Researcher: The target is a bacterial transposase IS200-like domain-containing protein: MAQRQNTISANYYYHVFNRGIDRRIIFQEEEDLKYFLDRMRDFNNTQTVGGIFRQNLPLNQKLRSPASQLVSVVAYCLLPNHFHLILKSNTNDGIAKFMQRLCTGYVKFFNNKYRRSGALFQGRFKANQIEGHEALPFLSVYINLNYRHHRINPQENLIKSSFFGYLNEYDDILDIDEVKKITKEIDSYKEYAYQQSDYFTENKDYIKNMDED

The starting minibinder is: HLSMKKQQLLGRIFFTKYLIKQFQNYLDDAIRDDINNGYESDASRKRKAIFRTKIKELKAKLAVLWKQFKAAP

Predicted structure:
Amino acid sequence: MAQRQNTISANYYYHVFNRGIDRRIIFQEEEDLKYFLDRMRDFNNTQTVGGIFRQNLPLNQKLRSPASQLVSVVAYCLLPNHFHLILKSNTNDGIAKFMQRLCTGYVKFFNNKYRRSGALFQGRFKANQIEGHEALPFLSVYINLNYRHHRINPQENLIKSSFFGYLNEYDDILDIDEVKKITKEIDSYKEYAYQQSDYFTENKDYIKNMDED
Amino acid sequence: HLSMKKQQLLGRIFFTKYLIKQFQNYLDDAIRDDINNGYESDASRKRKAIFRTKIKELKAKLAVLWKQFKAAP
């Protein structure tokens, strides 16, 4: 079990990731991706998860309040056997609470749906602090286009990434204010993102080993 | 304050530093596992050697990126 995680501190940005145990597929159908994405929205709340089961309440209104969110979601990419996030923790325990709710909830859903038991993920999530605000635009491209670095065709595979949220400046999960802050100096995010192809190609073995280990 | 070229290079510098940190963490974990096990298998030795090589290569790339940053307009 990976126990290397440094102490998570409020107001810092983290690359958060995990993968299926033994590289197993963790998103088998579109419903699985939708469930995970919906829980990223719904579980980002300082209130208990029990209140979320009241489906008649306007959860989006309450969950979008800045005072109620555990984390700011800056980027995401969901791949068949792993996921990558950029999160800003709004409290010292915001990321840990959010990830525990998300992963525990998803494991229960997945195991019930596919009639299995036991661990789904390869240990606890990993969280690495992102040092330097200048790194965030580049790291957002790394996350948003991570499927390309793994040579996964999104038309033939189950992929969800925040890339279009960056292009359209709208996504129900993203903290759009944070996205605007990190892309402030970039005229065209799309062109900026695709200009990094040579760098990612040159460093593909390092990136693949980092993502898989 | 920074030119567009310097901003691009700085992003690459920080990402390369991030990669080095991750491989250092993997190397440290592998060393700790060998100590806890009281033995270094052939597989563990090869894995640690790979991490050390990648760190060395990335540090060289980082040095080149810093030179490019200093030379950029």
């Amino acid at each position: 079990m990976a126990q290397r995680q440094n102490t998570i501190s409020a107001n810092y940005y983290y690359h958060v990731f995990n993968r299926g145990i033994d590289r197993r597929i963790i998103f088998q159908e579109e419903e699985d991706l939708k469930y995970f994405l919906d829980r990223m929205r719904d579980f980002n709340n300082t209130q208990t998860v029990g209140g979320i089961f009241r489906q008649n309440l306007p959860l989006n209104q309450k969950l979008r309040s800045p005072a109620s969110q555990l984390v700011s979601v800056v980027a995401y990419c969901l791949l068949p056997n792993h996921f990558h996030l950029i999160l800003k923790s709004n409290t010292n325990d915001g990321i840990a609470k959010f990830m525990q709710r998300l992963c525990t909830g998803y494991v229960k859903f997945f195991n019930n749906k596919y009639r299995r038991s036991g661990a789904l993920f390869q240990g606890r999530f990993k969280a690495n602090q992102i040092e330097g605000h200048e790194a965030l635009p580049f790291l957002s491209v790394y996350i948003n286009l991570n499927y390309r670095h793994h040579r996964i065709n999104p038309q033939e595979n189950l992929i969800k990434s925040s890339f279009f949220g960056y292009l359209n400046e709208y996504d129900d999960i993203l903290d759009i204010d944070e996205v605007k802050k990190i892309t402030k100096e970039i005229d065209s995010y799309k062109e900026y993102a695709y200009q990094q192809s040579d760098y990612f190609t040159e460093n593909k073995d390092y990136i693949k080993n980092m993502d898989e280990d | 304050h920074l030119s567009m070229k310097k901003q691009q290079l700085l992003g690459r510098i920080f990402f390369t530093k991030y990669l080095i940190k991750q491989f250092q963490n993997y190397l440290d974990d592998a060393i700790r596992d060998d100590i806890n096990n009281g033995y270094e298998s052939d597989a563990s030795r090869k894995r640690k050697a790979i991490f050390r090589t990648k760190i060395k290569e990335l540090k060289a790339k980082l040095a080149v990126l810093w030179k490019q940053f200093k030379a950029a307009p």

Modeller: Nothing here is measured; all structures and effects on binding are computed predictions.

Researcher: In the first trial, how does changing the binder's arginine 12 to tyrosine and lysine 61 to tryptophan affect binding?

Modeller: Negatively, the predictions say, so the start remains the current lead. There, Arg12 rests against target Phe138 and Tyr199 and hydrogen-bonds to Gln196, while binder Lys61 forms a salt bridge with target Glu202. The variant cannot be placed reliably, so neither mutation can be singled out.

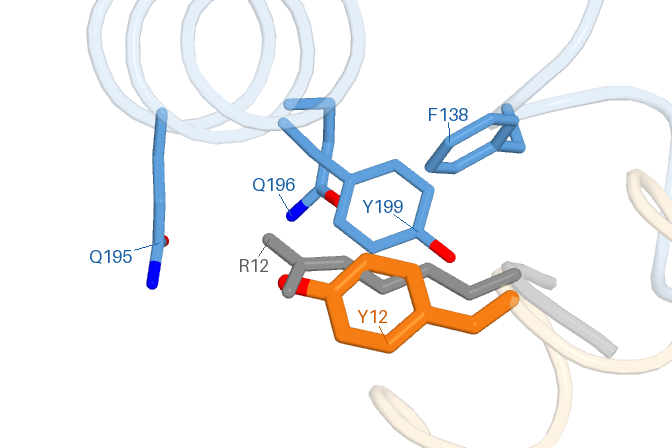
Arginine 12 to tyrosine near target Phe138, Gln196 and Tyr199, with the old side chain gray, the new one orange and target residues blue. In every panel, a dashed line is a polar contact in that particular model; the description keeps to bonds found in a majority of the models.

Researcher: Up, down or flat: where does binding go with glutamine 7 to alanine and arginine 32 to leucine?

Modeller: Flat, as modelled, and neither is kept. Gln7 only grazes target Glu185, and binder Arg32 sits near the similarly charged target Arg4. Neither replacement makes a lasting contact, and removing that possible repulsion brings no evident gain.

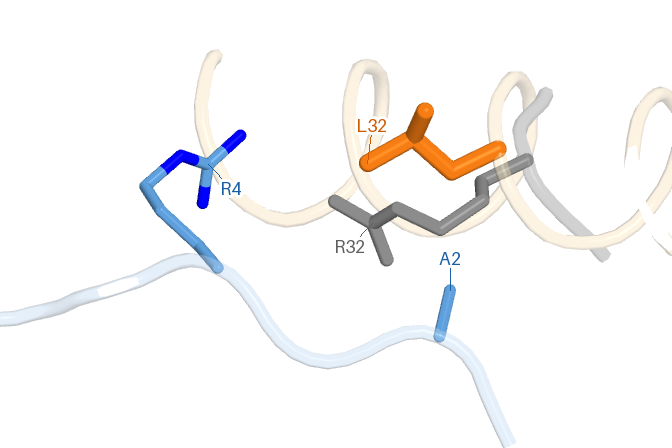
Arginine 32 to leucine near target Ala2 and Arg4.

Researcher: Evaluate arginine 12 to lysine, phenylalanine 14 to leucine, tyrosine 18 to glutamate and aspartate 29 to leucine against the current lead.

Modeller: The variant is predicted to underperform badly and is dropped. It alters Arg12's contacts, Phe14's packing against target Glu134 and Ala135, Tyr18's hydrogen bonds to target His15 and Asn128, and Asp29's salt bridge to target Arg4. No dependable binding arrangement emerges, perhaps because so much polar pairing is disturbed together.

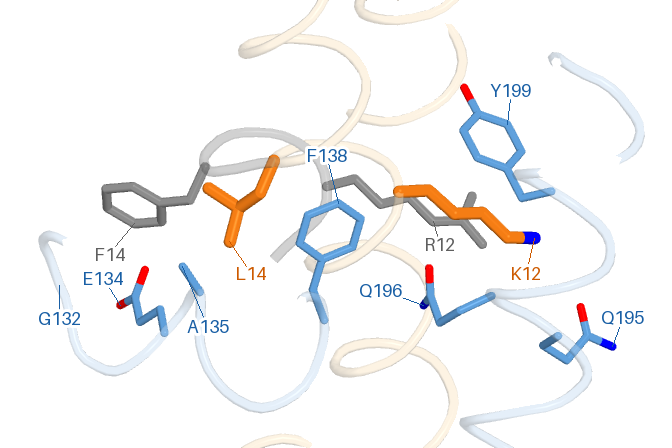
Arginine 12 to lysine and phenylalanine 14 to leucine near target Glu134, Ala135, Phe138 and Tyr199.

Researcher: How would you describe the impact of phenylalanine 15 to isoleucine with phenylalanine 23 to leucine?

Modeller: Negative, by prediction, so the current lead stands. Phe15 nestles in a hydrophobic target patch including Phe138, Leu139, Tyr199 and Ile207, while binder Phe23 meets target Tyr206 and Asn209. Smaller aliphatic side chains may fill these spaces less well, though the variant's placement is too uncertain to tell.

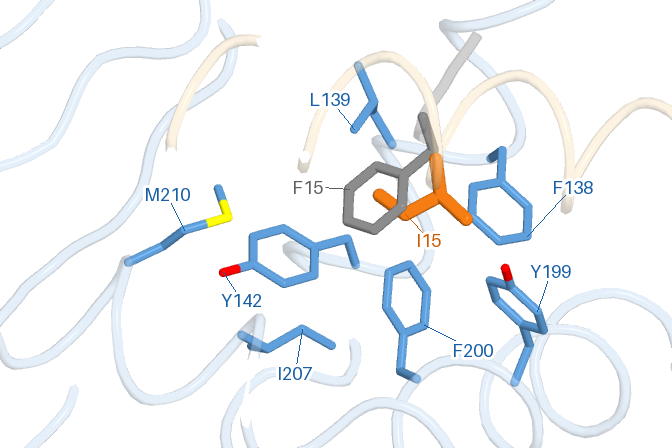
Phenylalanine 15 to isoleucine among target Phe138, Leu139, Tyr199 and Ile207.

Researcher: Does binding go up, down or stay flat with phenylalanine 14 to glycine and tyrosine 26 to lysine?

Modeller: Predicted binding goes sharply up, making this the current lead. Tyr26 hydrogen-bonds to the backbone of target Met210; Lys26 instead forms a salt bridge with target Asp213, which binder Arg47 gives up. Gly14 loses most packing against target Glu134 and Ala135, but binder Lys17 now pairs with that glutamate. Lysines may suit these acidic spots better than aromatic rings, although neither mutation is tested alone.

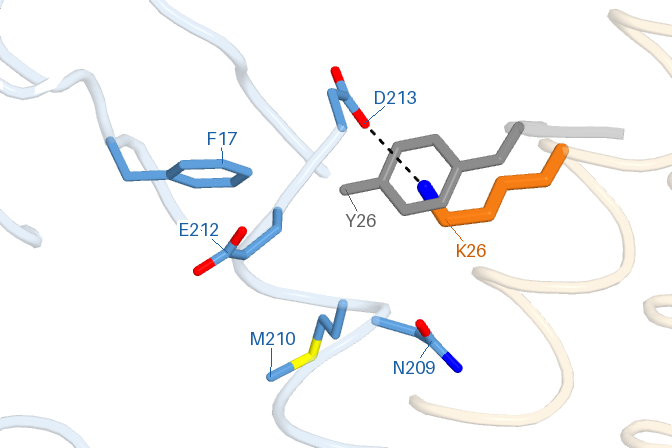
Tyrosine 26 to lysine near target Met210, Glu212 and Asp213.

Researcher: How does arginine 12 to threonine with lysine 61 to glutamine compare with the current lead?

Modeller: It is expected to fall far short and is set aside. Thr12 still touches target Tyr199 but loses arginine's packing on Phe138, hydrogen bonds to Gln195 and Gln196, and salt bridge to Asp198. Binder Gln61 trades the salt bridge with target Glu202 for a hydrogen bond to Tyr199. Losing positive charge beside this acidic stretch plausibly hurts.

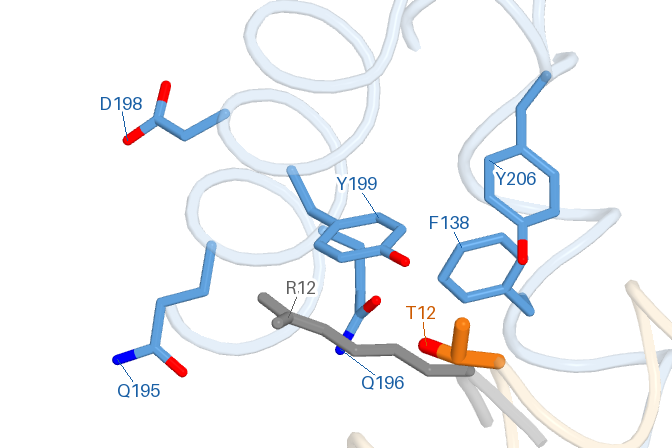
Arginine 12 to threonine near target Phe138, Gln196, Asp198 and Tyr199.

Researcher: What is the impact of arginine 12 to valine with glutamine 22 to isoleucine?

Modeller: Negative in the predictions, so neither carries forward. Val12 keeps the packing against target Phe138 and Tyr199, and binder Ile22 still touches target Asn128. Neither side chain can make its predecessor's polar bonds, which suggests that packing alone is an incomplete substitute.

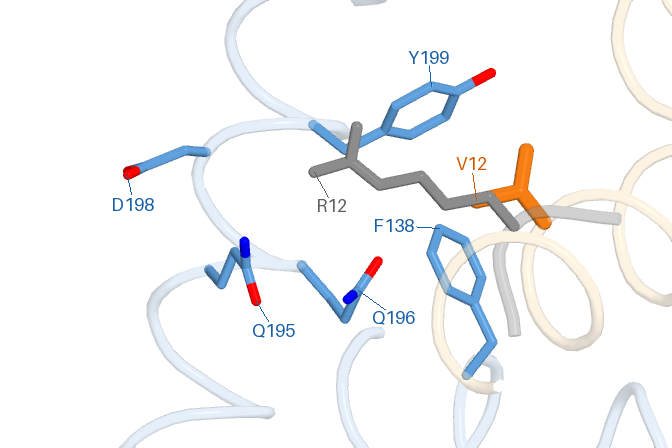
Arginine 12 to valine near target Phe138, Asp198 and Tyr199.

Researcher: Up, down or flat for histidine 1 to tryptophan, tyrosine 18 to leucine, leucine 19 to serine and lysine 26 to tyrosine?

Modeller: Steeply down, as computed, and the current lead stays. Leu18 preserves packing but lacks the hydroxyl for bonding to target His15 and Asn128. Small, polar Ser19 nearly loses touch with target Met210, and binder Tyr26 exchanges the salt bridge to target Asp213 for packing and backbone hydrogen bonds. Binder Trp1 remains peripheral. The whole binder also shifts, so blame is hard to assign.

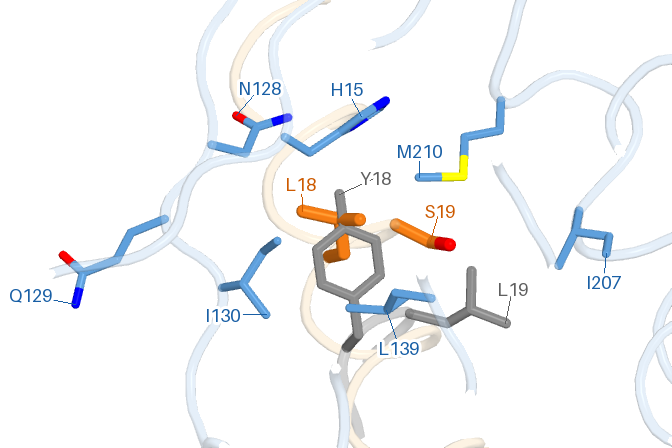
Tyrosine 18 to leucine and leucine 19 to serine near target His15, Asn128 and Met210.

Researcher: Weigh methionine 4 to asparagine, glutamine 8 to tyrosine and leucine 19 to valine against the current lead.

Modeller: This variant is predicted to outperform it and takes its place. Where Gln8 only brushes the surface, Tyr8 lies against target Tyr192 and Gln195, with a backbone hydrogen bond to Gln196. Binder Val19 retains contact with target Met210, while Asn4 loses methionine's packing against target Gln195. The gain at position 8 may outweigh that loss.

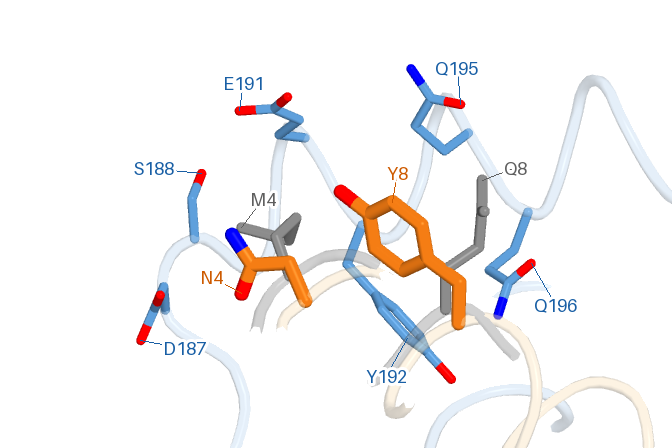
Glutamine 8 to tyrosine and methionine 4 to asparagine near target Asp187, Tyr192 and Gln195.

Researcher: What effect do glycine 11 to alanine and arginine 47 to methionine have?

Modeller: A strongly negative one is predicted, so both are discarded. Gly11 lightly touches target Glu134, Phe138, Tyr192 and Gln196, whereas Ala11 presses on that phenylalanine. Neither residue at binder position 47 holds a target contact. The contacts don't explain the drop, though a methyl group might crowd a close approach.

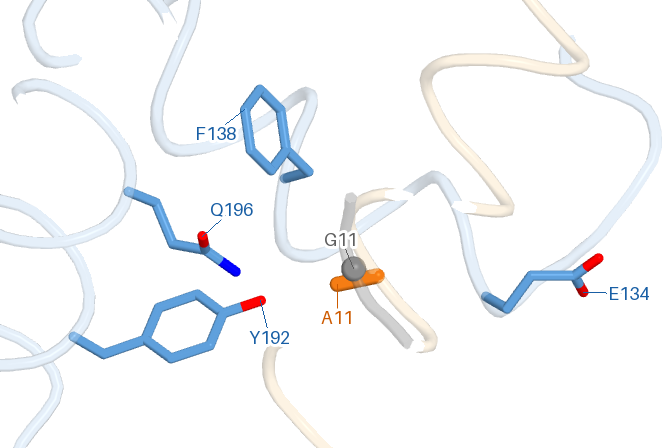
Glycine 11 to alanine near target Glu134, Phe138, Tyr192 and Gln196.

Researcher: Which way does binding move, if at all, with asparagine 4 to methionine, tyrosine 8 to valine, isoleucine 50 to methionine and lysine 54 to phenylalanine?

Modeller: Up, by prediction, and this becomes the current lead. The restored Met4 spreads over target Asp187, Ser188, Glu191 and Tyr192, a surface asparagine hardly reaches. Binder Val8 keeps tyrosine's contacts, so a ring seems unnecessary there. On the binder's second helix, Met50 settles against target Asn209, and Phe54 swaps a hydrogen bond to the target's Asp205 backbone for packing on Tyr206 and Asn209. Broader packing from both helices probably contributes.

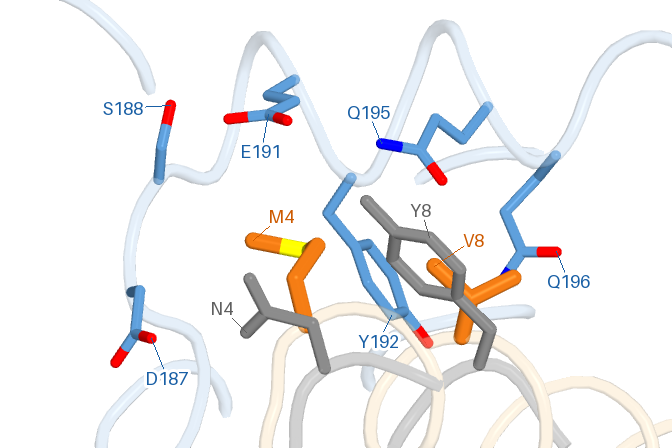
Tyrosine 8 to valine and asparagine 4 to methionine near target Asp187, Glu191, Tyr192 and Gln195.

Researcher: Evaluate leucine 10 to lysine, arginine 12 to tyrosine, lysine 26 to arginine and glutamate 57 to methionine.

Modeller: As modelled, the variant greatly underperforms the current lead and is not kept. Tyr12 still packs but loses the hydrogen bonds to target Gln195 and Gln196, and binder Met57 loses glutamate's bond to target Tyr206. Lys10 touches target Glu134 as leucine does. Arg26 gains a salt bridge to target Asp213, apparently too little to compensate.

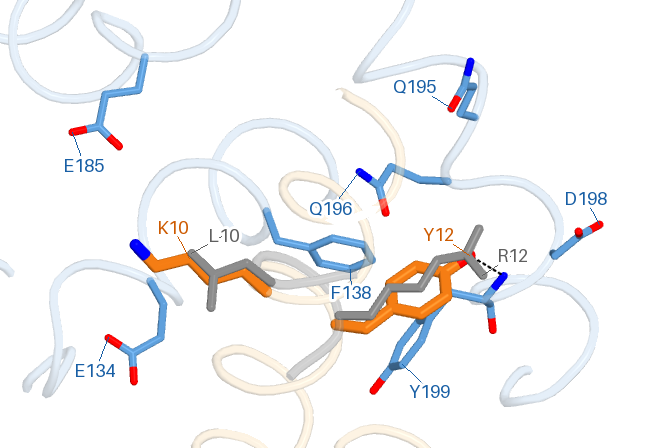
Arginine 12 to tyrosine and leucine 10 to lysine near target Glu134, Phe138, Gln196 and Tyr199.

Researcher: How would you describe the impact of lysine 17 to asparagine with lysine 26 to methionine?

Modeller: Negligible, the predictions suggest, leaving the current lead in place. Asn17 gives up the salt bridge to target Glu134. Met26 loses the backbone hydrogen bond to target Met210 but lies against it and Asp213. Neither lysine appears essential in this setting.

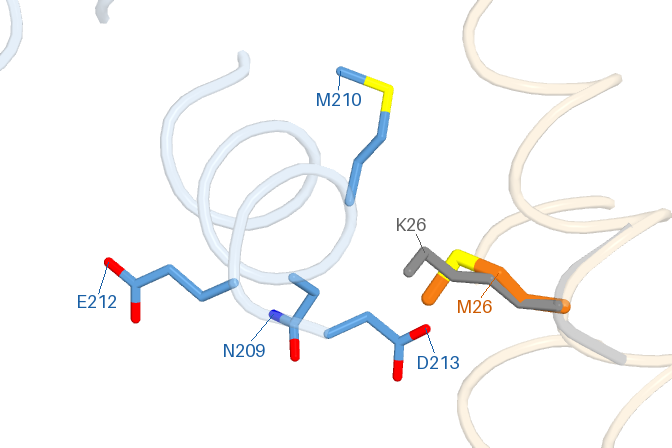
Lysine 26 to methionine near target Met210 and Asp213.

Researcher: Up, down or flat for phenylalanine 15 to leucine with lysine 26 to arginine?

Modeller: Down, as computed, so neither is adopted. Leu15 keeps target Phe138, Leu139 and Tyr199 but no longer reaches Ile207. Binder Arg26 again pairs with target Asp213, while Gln22's hydrogen bond to target Asn128 and Met50's packing on target Asn209 disappear. These scattered losses may add up.

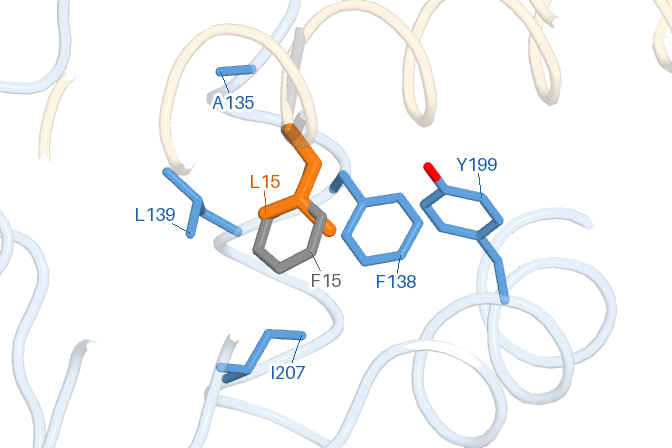
Phenylalanine 15 to leucine among target Phe138, Leu139, Tyr199 and Ile207.

Researcher: How do methionine 4 to proline, valine 8 to glutamine and phenylalanine 15 to methionine compare with the current lead?

Modeller: They are predicted to roughly match it and are not carried forward. Pro4 loses methionine's contacts, Gln8 replaces packing with a hydrogen bond to the backbone of target Gln195, and binder Met15 misses target Ile207. Flexible methionine may adapt to the hydrophobic patch, but the contacts don't explain why these losses cost so little.

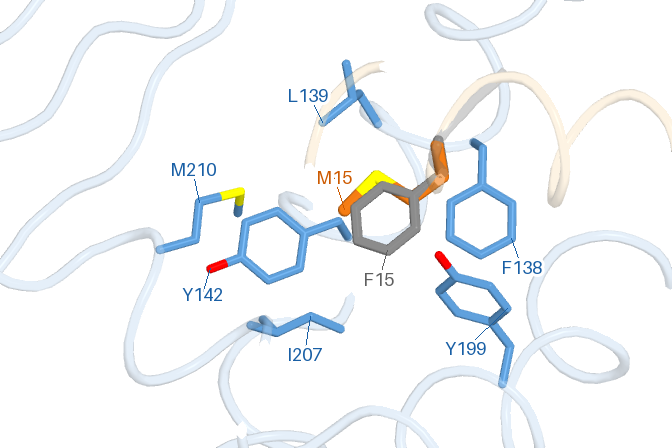
Phenylalanine 15 to methionine among target Phe138, Leu139, Tyr199 and Ile207.

Researcher: Which design ranks best overall?

Modeller: The one from the eleventh trial, predicted to bind far better than the start: HLSMKKQVLLGRIGFTKYVIKQFQNKLDDAIRDDINNGYESDASRKRKAMFRTFIKELKAKLAVLWKQFKAAP

Its interface is confidently modelled. It carries glutamine 8 to valine, phenylalanine 14 to glycine, leucine 19 to valine, tyrosine 26 to lysine, isoleucine 50 to methionine and lysine 54 to phenylalanine.

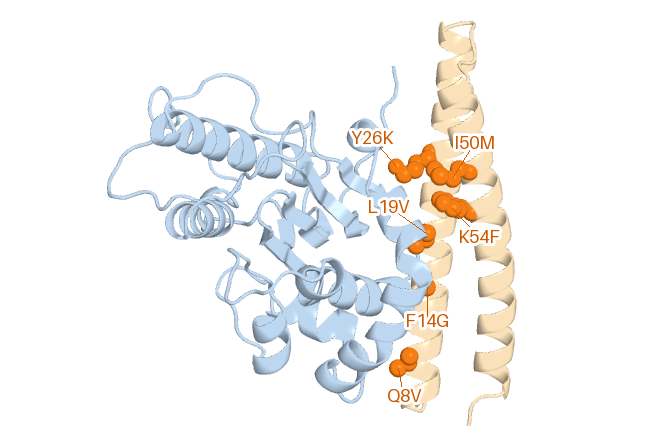
The final complex, with the target pale blue, the binder pale orange and side chains that differ from the start as orange spheres.

Researcher: What does this target want from a binder?

Modeller: The predictions favor a hydrophobic center bordered by polar bonds, though grouped mutations make each preference an inference. On the binder's first helix, that means Phe15, or possibly methionine, against target Phe138, Leu139 and Tyr199. Binder Arg12 combines packing with hydrogen bonds around target Gln196, and binder Tyr18 and Gln22 bond to target His15 and Asn128.

They also favor glycine at binder positions 11 and 14, valine or tyrosine at 8, and valine or leucine at 19. Position 26 accepts flexible lysine or methionine near the target's acidic end. On the second helix, Met50, Phe54 and Glu57 cover target Tyr206 and Asn209, while binder Lys61 pairs with target Glu202.

The changes to avoid are those seen only in variants predicted to bind worse, especially replacing Arg12, Tyr18 or Lys61, putting leucine or isoleucine at 15, and enlarging Gly11.